The binder covers a stretch of β-sheet on an acyl-CoA thioesterase from Actinomycetes, a surface where acidic and basic side chains lie among hydrophobic residues and glycines. It is an antibody Fv, with residues numbered sequentially along each chain rather than by an antibody scheme. Nothing here is measured: the structures are computed, and each change in binding reflects how a structure prediction model rates that variant's interface.

Target sequence: MEWIDTDAAGIYHNTTVVRFAEAAEAELMRRYDIPGYFPVAPRVRYEVEFEASIRFGEEVETRVELIRLGRSSMTFGFEVWRSTEDGKPDRRAARGSYVTVHVPDKETGGSAPWPAAWRAALDAAGAAGRAEPDGASAH

Starting design: VH: QVQLVQSGAEVKKPGSSVKVSCKASGYTSDYYYINWVRQAPGQGLEWMGRVLLYNGSTDYAEKFKKRVTITADKSTSTAYMELSSLRSEDTAVYYCARQLKFRGYLDYWGQGTLVTVSS VL: EIVLTQSPDFQSVTPKEKVTITCSANSAIFQVYWYQQKPDQSPKLWVHGAGKLASGVPSRFSGSGSGTDFTLTINSLEAEDAATYYCHHDSETSSTFGGGTKVEIK

Modelled complex:
């Protein structure tokens, strides 16, 4: 698990936090060599708790972790921290989680297991724990 | 379904130590804290500390920092709280409670463990 | 360090009347969480972030507030609502509870 530094996007809105998390997720997938992930991984649920304001001009640091690797879904946890110019975070501004689902063919629309190569790459990196049986998506 | 099951009641003498266990079941991710919260008879809830199951990292309340040790065994999904140098005012029910790492609230609580410290 | 002060410590309220419980923080925070505890039982999560009721909590309960002042409201008190209620704040390295508010039926 690794954290990624991103610049502040300005005024603190719900959609801004989602963009921060997805930028960090994109870097995570690049580091694990999982190309072509986003077009086949629609977001199906977000839960976010805001804990502090981010002022204009403040840098943010977004940390994303893969906390569950399911058969056809992934659950990510994230935190958004305010950072000083020295790169040191002083306050957590938001935390939350979200779920993506593997939909390889938008015309059929059904979910499918993640490609074996992607699972192997994530397992080798020591990402998330093992898949839980059906029913976990009720969260 | 998520369940937290704690070890049984204990009677201890002043100056001794107690170790309470809390086993989580029904959840396969390790990305959660087990928090320890105590309640003396007729009193409110008092947070003692927590441990993140994933890596064993801990946070302690300043009041208990010198006397409490909280540990986790990831392989058994079990957390432990050890309180040393017991005094009569440590008589309380000790609860464990789960906190998902990316949430602030304590969503599941153990049944509580009564620790009685008597001379 | 965040300190939560609940008030009142105790309320005796006629059935069907409104109950208001306050939780005040010593500095600005975005939310508190609420727990219900009946005698000889473990606390239960009652209200979580943004005023969301935990599963099974009746709609007569609501949580609100921001900054330093937060409230838990019971619109019309029912007998089963007699309990002690605690507010809770979670920070980066610690958690804290308010002192509790005991609600009884008059």

In the starting design, heavy Phe102 of CDR-H3 lies across target Glu65, Ile67, Gly77, Phe78, Glu79 and Gly96. The light chain reaches the target from Glu49 to Ala52, as well as Trp81, Arg91, Arg92 and Arg95.

Mutating heavy Tyr31 to Asn and heavy Gly104 to His is predicted to impair binding severely. Tyr31, in CDR-H1, hydrogen-bonds to target Glu65 and rests against Ile67, while Gly104, in CDR-H3, grazes target Glu49 and Arg95. The model cannot place the variant with confidence. Losing the ring and adding bulk at the glycine are both plausible causes.

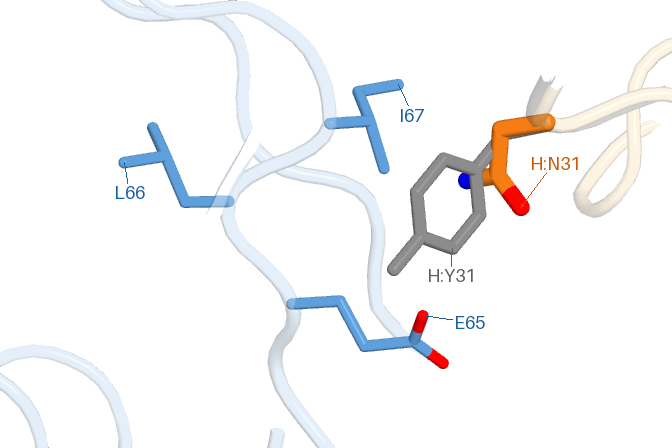
Heavy Tyr31 to Asn, laid onto the earlier pose near target Glu65, Leu66 and Ile67, with the old side chain gray, the new one orange and the target's residues blue. Only one of the repeated predictions is pictured each time, with dashes for its possible hydrogen bonds; some don't hold up in repeat predictions, and the text doesn't count them.

With heavy Tyr31 to Phe, light Asp90 to Asn and light Ser91 to Pro, the design ranks far lower. No reliable pose emerges. Phe lacks the hydroxyl that bonds to target Glu65, and Asn lacks the charge that pairs Asp90 with target Arg95. Ser91 has only a faint contact with target Arg92, but proline could distort its loop, CDR-L3. The variant does not separate these effects.

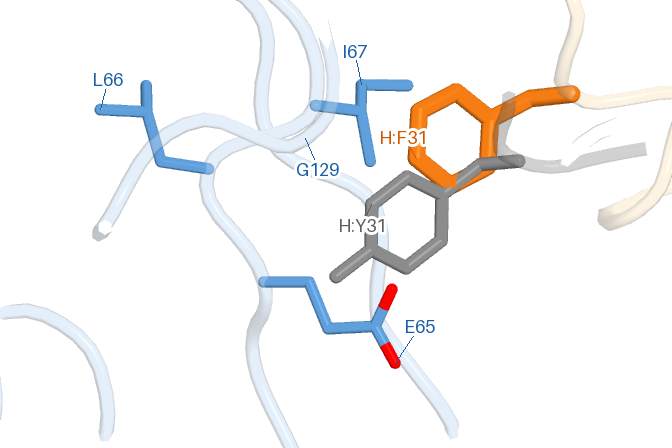
Heavy Tyr31 to Phe, with target Glu65, Leu66, Ile67 and Gly129.

Heavy Lys101 to Glu, on its own, makes the antibody much less likely to bind, by the model. This CDR-H3 lysine forms a salt bridge with target Glu65, and the variant has no dependable pose. Target Glu79 is also nearby, so the likely explanation is that an attraction becomes a repulsion on an acidic patch.

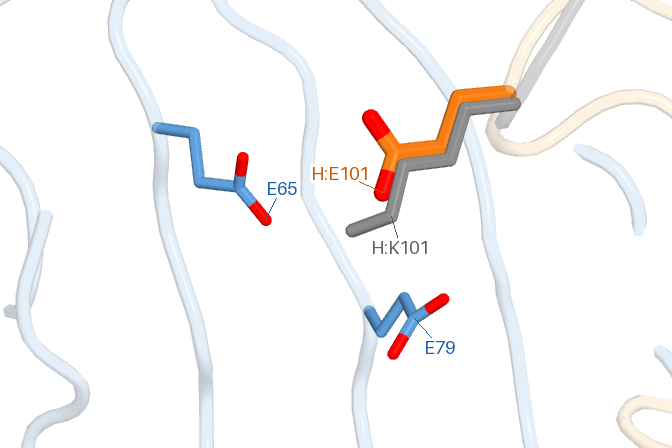
Heavy Lys101 to Glu, laid onto the earlier pose beside target Glu65 and Glu79.

Combining heavy Tyr27 to Asn, heavy Thr28 to His and light Glu92 to Trp is predicted to destabilize the complex greatly. The two CDR-H1 residues only brush the target's tail, around Arg130 and Glu132. Glu92, in CDR-L3, does more: it lies against target Trp81 and Arg92, forms a salt bridge with Arg91 and hydrogen-bonds to the Arg92 backbone. Its loss is the natural suspect, though the pose is too uncertain to confirm this.

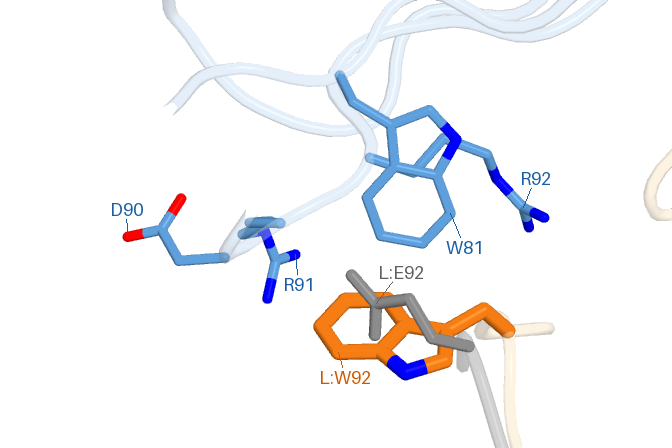
Light Glu92 to Trp, among target Trp81, Asp90, Arg91 and Arg92.

Light Phe30 to Gly is predicted to improve binding, and this variant becomes the best design so far. The CDR-L1 phenylalanine leans on target Phe50, Glu51 and Ala52. Glycine gives up that packing, and its backbone hydrogen-bonds to the backbone of Glu51. Removing the ring probably lets the loop settle closer to the end of the target's strand.

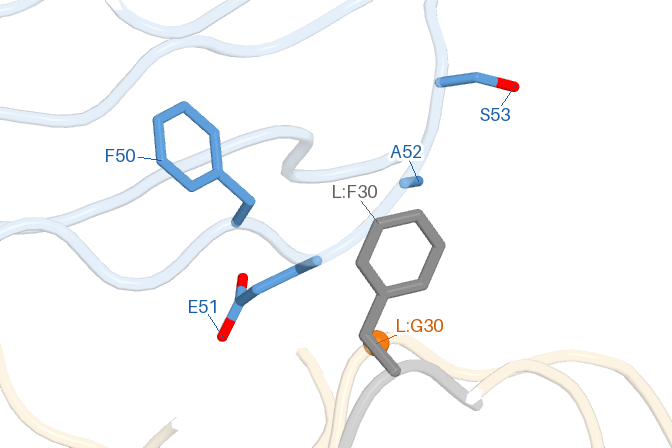
Light Phe30 to Gly, beside target Phe50, Glu51, Ala52 and Ser53.

Adding heavy Arg103 to Phe and light Ala50 to Asn gives a variant that ranks higher, and both mutations are carried forward. Arg103, in CDR-H3, makes a salt bridge with target Glu47 and hydrogen bonds with Ser97 and Arg95, the latter involving backbone. Phe instead lies over target Glu47, Glu49, Gly96 and Ser97. In CDR-L2, where Ala50 has no lasting contact, Asn bonds to the backbone of target Val48.

Heavy Phe102 also gains a backbone-to-backbone hydrogen bond with target Gly96, while light Asp90 loses a salt bridge with target Arg92. A flat ring may suit the sheet where glycine leaves it exposed, but the gain belongs to the pair.

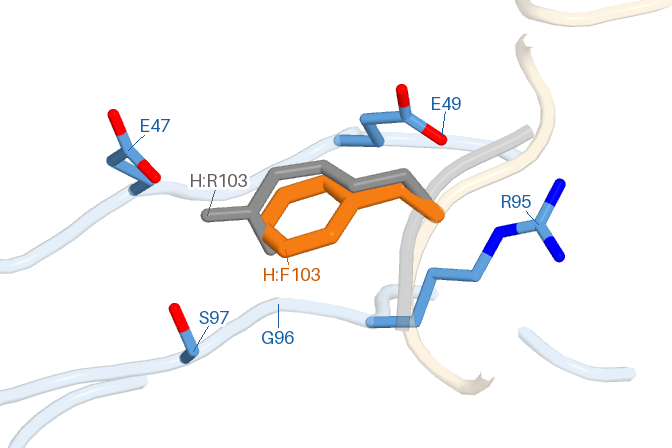
Heavy Arg103 to Phe, with target Glu47, Glu49, Arg95, Gly96 and Ser97.

Three heavy-chain mutations, Tyr31 to Arg, Lys101 to Thr and Phe102 to Tyr, together make binding far less likely, by the model. Arg31 contacts target Glu65 rather than Ile67. Thr101 trades the Glu65 salt bridge for a hydrogen bond to target Glu79. Tyr102 keeps most of the ring's packing and bonds to Glu65, but loses target Gly96 and its backbone bond. The pose shifts, pulling light Gln31 off target Glu49 and Phe50, and heavy Asp30 off target Arg130. The new polar contacts apparently cannot make up for the altered fit.

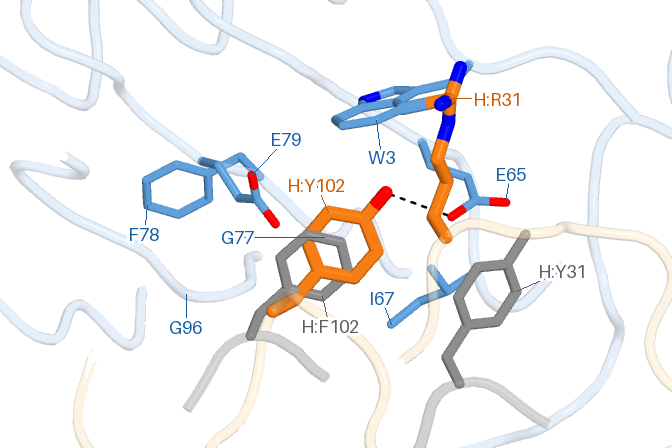
Heavy Phe102 to Tyr and Tyr31 to Arg, with target residues including Glu65, Ile67, Glu79 and Gly96.

Heavy Tyr31 to Phe, heavy Leu53 to Pro and light Ser91 to Arg are together predicted to stabilize the complex, and all three join the best design so far. Tyr31 by now touches only target Ile67, whereas Phe covers Glu65 too. Position 53, in CDR-H2, has no consistent target contact before or after. Light Arg91 sits close to target Arg91, a pairing of like charges that does not explain a gain.

Elsewhere, light Lys52 gains a salt bridge with target Glu47 and light Glu92 adds packing against target Arg91, while light Gln31 loses its bond to the target Phe50 backbone. No single mutation can take the credit. Still, Phe31 is tolerated here, which suggests that its partners caused the earlier drop.

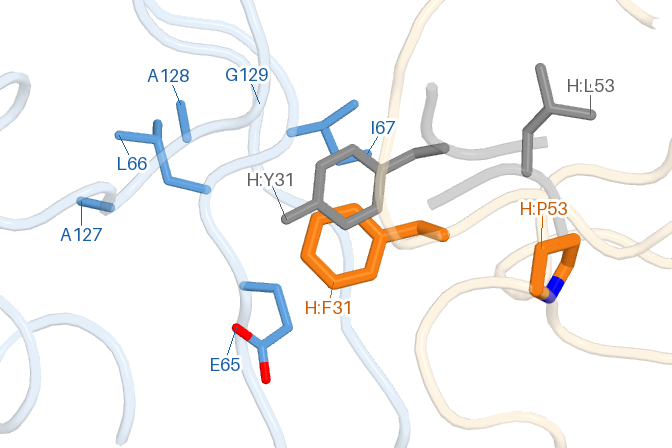
Heavy Tyr31 to Phe and Leu53 to Pro, with target Glu65, Leu66, Ile67 and Ala127 to Gly129.

The variant with heavy Phe103 to Tyr, light Gly30 to Ala and light Asn50 to Tyr ranks lower. Tyr103 makes hydrogen bonds with target Glu47, Ser97 and Arg95, but no longer covers Glu49 and Gly96. Ala30, much like the glycine, only skims the target near Phe50. Tyr50 exchanges the bond to target Val48 for one to the Phe50 backbone and rests on Glu49. Extra hydrogen bonds do not ensure a better prediction, perhaps because the ring at heavy 103 loses part of its seat.

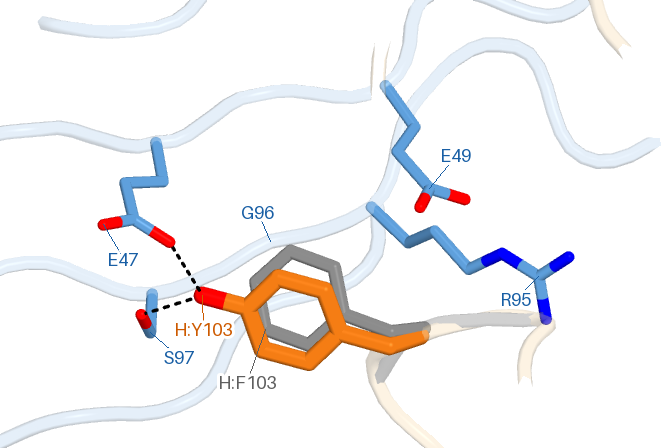
Heavy Phe103 to Tyr, with target Glu47, Glu49, Arg95, Gly96 and Ser97.

Changing heavy Phe31 to Trp, light Tyr33 to Glu and light Glu92 to Met is predicted to weaken binding sharply. Trp31 keeps the contacts with target Glu65 and Ile67, so suspicion falls on the light chain. Tyr33, in CDR-L1, lies against target Glu49 and hydrogen-bonds to it, whereas Glu puts a like charge there. Met92 retains target Trp81 but loses Arg91 and Arg92. New links from heavy Lys101 to target Glu79 and from light Asp90 to target Arg95 do not compensate.

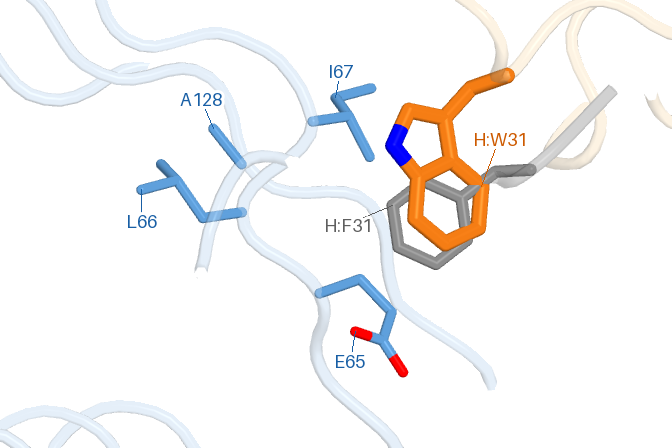
Heavy Phe31 to Trp, with target Glu65, Leu66, Ile67 and Ala128.

Light Asn50 to Met leaves predicted binding about the same, and Asn stays. Methionine loses the hydrogen bond to the target Val48 backbone and makes only a glancing contact there. That bond therefore seems dispensable, which hints that heavy Phe103 supplies more of their earlier joint gain.

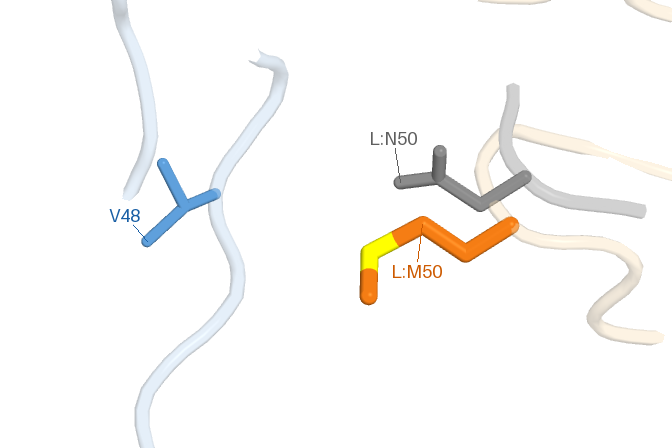
Light Asn50 to Met, next to target Val48.

Heavy Tyr105 to Ile ranks far lower. This CDR-H3 tyrosine scarcely reaches target Glu49, yet without it the model finds no trustworthy pose. Target contacts do not explain the loss. The ring may support the loop or its fit against the light chain.

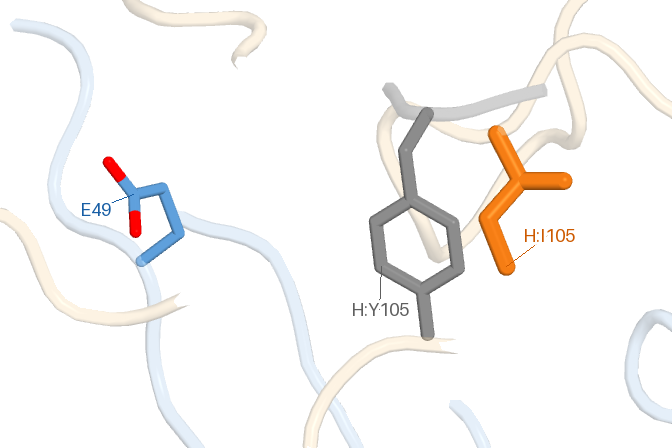
Heavy Tyr105 to Ile, near target Glu49.

Heavy Phe103 to Ile makes the design less likely to bind, by the model. Isoleucine still touches target Glu47, Glu49 and Gly96 but misses Ser97. Heavy Tyr105 now bonds to and rests on Glu47, while light Lys52 loses its salt bridge there and light Glu92 its packing against target Arg91. As a lone mutation, this is direct evidence that hydrophobicity is not enough, and the ring's broad, flat shape probably matters.

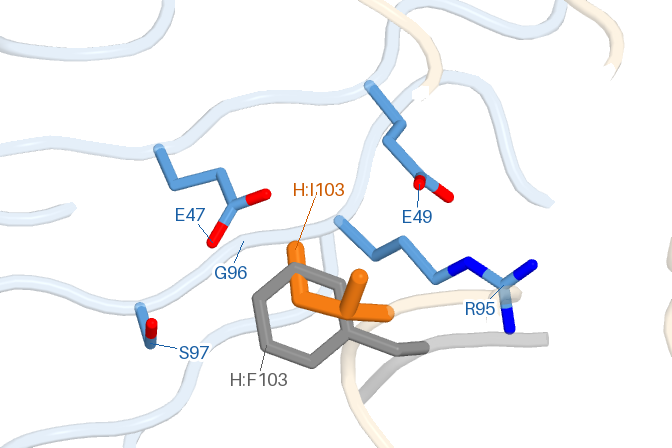
Heavy Phe103 to Ile, with target Glu47, Glu49, Arg95, Gly96 and Ser97.

Pairing heavy Phe103 to Leu with light Gln31 to Lys is predicted to impair binding. Leucine reaches target Glu47 and Glu49 but neither Gly96 nor Ser97, and the surrounding contacts rearrange as they do with isoleucine. Lys31, in CDR-L1, keeps the contact with Glu49 and adds a bond to the target Phe50 backbone. The resemblance to the isoleucine variant points toward the missing ring.

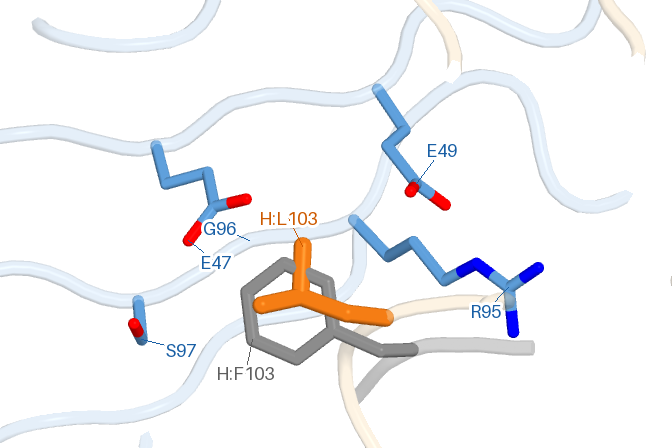
Heavy Phe103 to Leu, with target Glu47, Glu49, Arg95, Gly96 and Ser97.

Heavy Gly104 to Asn is predicted to destabilize the complex severely. In the best design so far, this glycine makes a backbone hydrogen bond with target Glu49, and the variant cannot be positioned reliably. There may be no room for a side chain, or the loop may need glycine's backbone freedom. Either would also fit the earlier variant with His here.

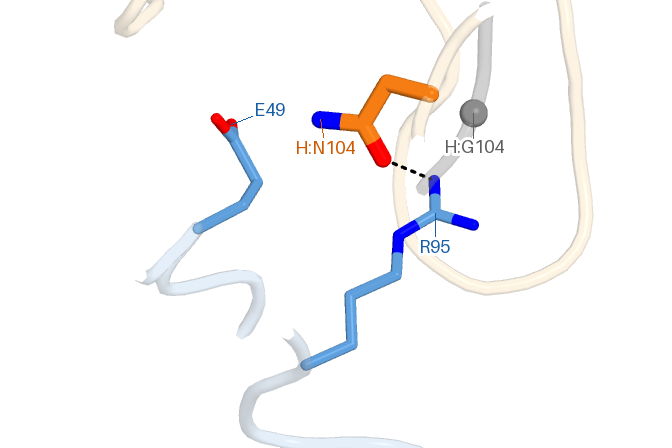
Heavy Gly104 to Asn, near target Glu49 and Arg95.

With heavy Phe103 to Lys, light Gly30 to Asn and light Glu92 to Tyr, the design ranks much lower. Lys103 forms a salt bridge with target Glu47 and a backbone bond with Arg95, but the ring's packing is gone, as is the backbone bond from heavy Phe102 to target Gly96. Asn30 bonds to the target Phe50 backbone. Tyr92 keeps target Arg91 and Arg92 and reaches Ala52, but leaves Trp81 and replaces the salt bridge with a hydrogen bond. The losses at heavy 103 and light 92 could both contribute.

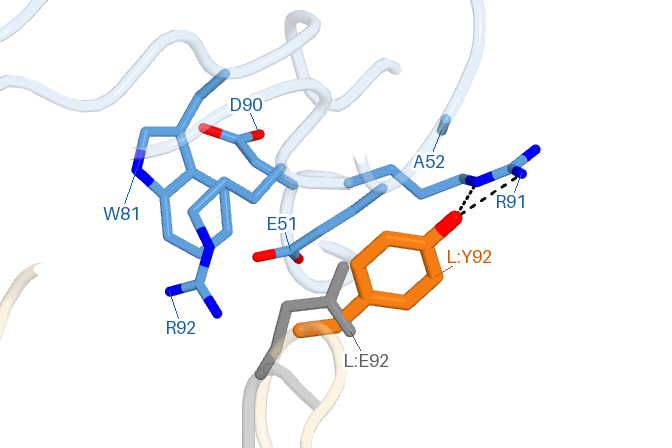
Light Glu92 to Tyr, with target Glu51, Ala52, Trp81, Asp90, Arg91 and Arg92.

The best design overall carries heavy Tyr31 to Phe, Leu53 to Pro and Arg103 to Phe, with light Phe30 to Gly, Ala50 to Asn and Ser91 to Arg. It ranks far higher than the start, and its predicted interface is confident.

Final design: VH: QVQLVQSGAEVKKPGSSVKVSCKASGYTSDFYYINWVRQAPGQGLEWMGRVLPYNGSTDYAEKFKKRVTITADKSTSTAYMELSSLRSEDTAVYYCARQLKFFGYLDYWGQGTLVTVSS VL: EIVLTQSPDFQSVTPKEKVTITCSANSAIGQVYWYQQKPDQSPKLWVHGNGKLASGVPSRFSGSGSGTDFTLTINSLEAEDAATYYCHHDRETSSTFGGGTKVEIK

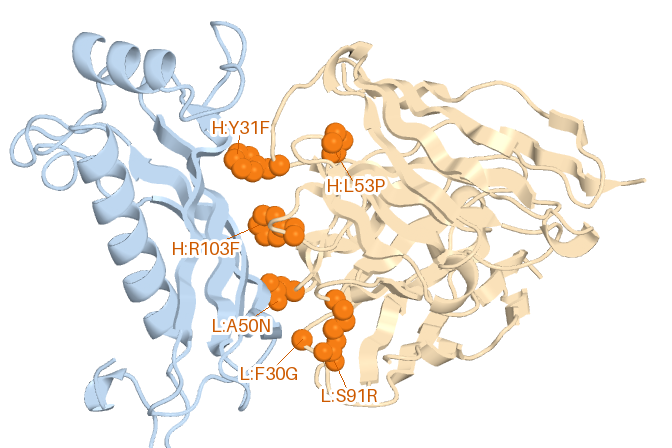
The whole final complex, with the target pale blue, the binder pale orange and the side chains that differ from the start as orange spheres.

On this target, the predictions favor flat, nonpolar rings against the sheet: heavy Phe102 over target Ile67, Gly77 to Glu79 and Gly96, and heavy Phe103 over target Glu47, Glu49, Gly96 and Ser97. Heavy Phe31 fits beside them on target Glu65 and Ile67. They favor glycine at heavy 104 and light 30, and tyrosine at heavy 105, whose value its contacts do not reveal. Light 50 accepts either Asn or Met.

Around this core, the favored design matches the target's polar groups, with light Tyr33 on target Glu49, light Lys52 on target Glu47, light Asp90 on target Arg95 and light Glu92 on target Arg91. Every variant that replaces light 33, 90 or 92 ranks far lower, though always alongside other mutations. The predictions argue against an acid in place of heavy Lys101 and, less directly, at light 33. They also argue against a side chain at heavy 104, a bulky ring at light 30, and trading the ring at heavy 103 for an aliphatic or charged group, even one that offers a salt bridge.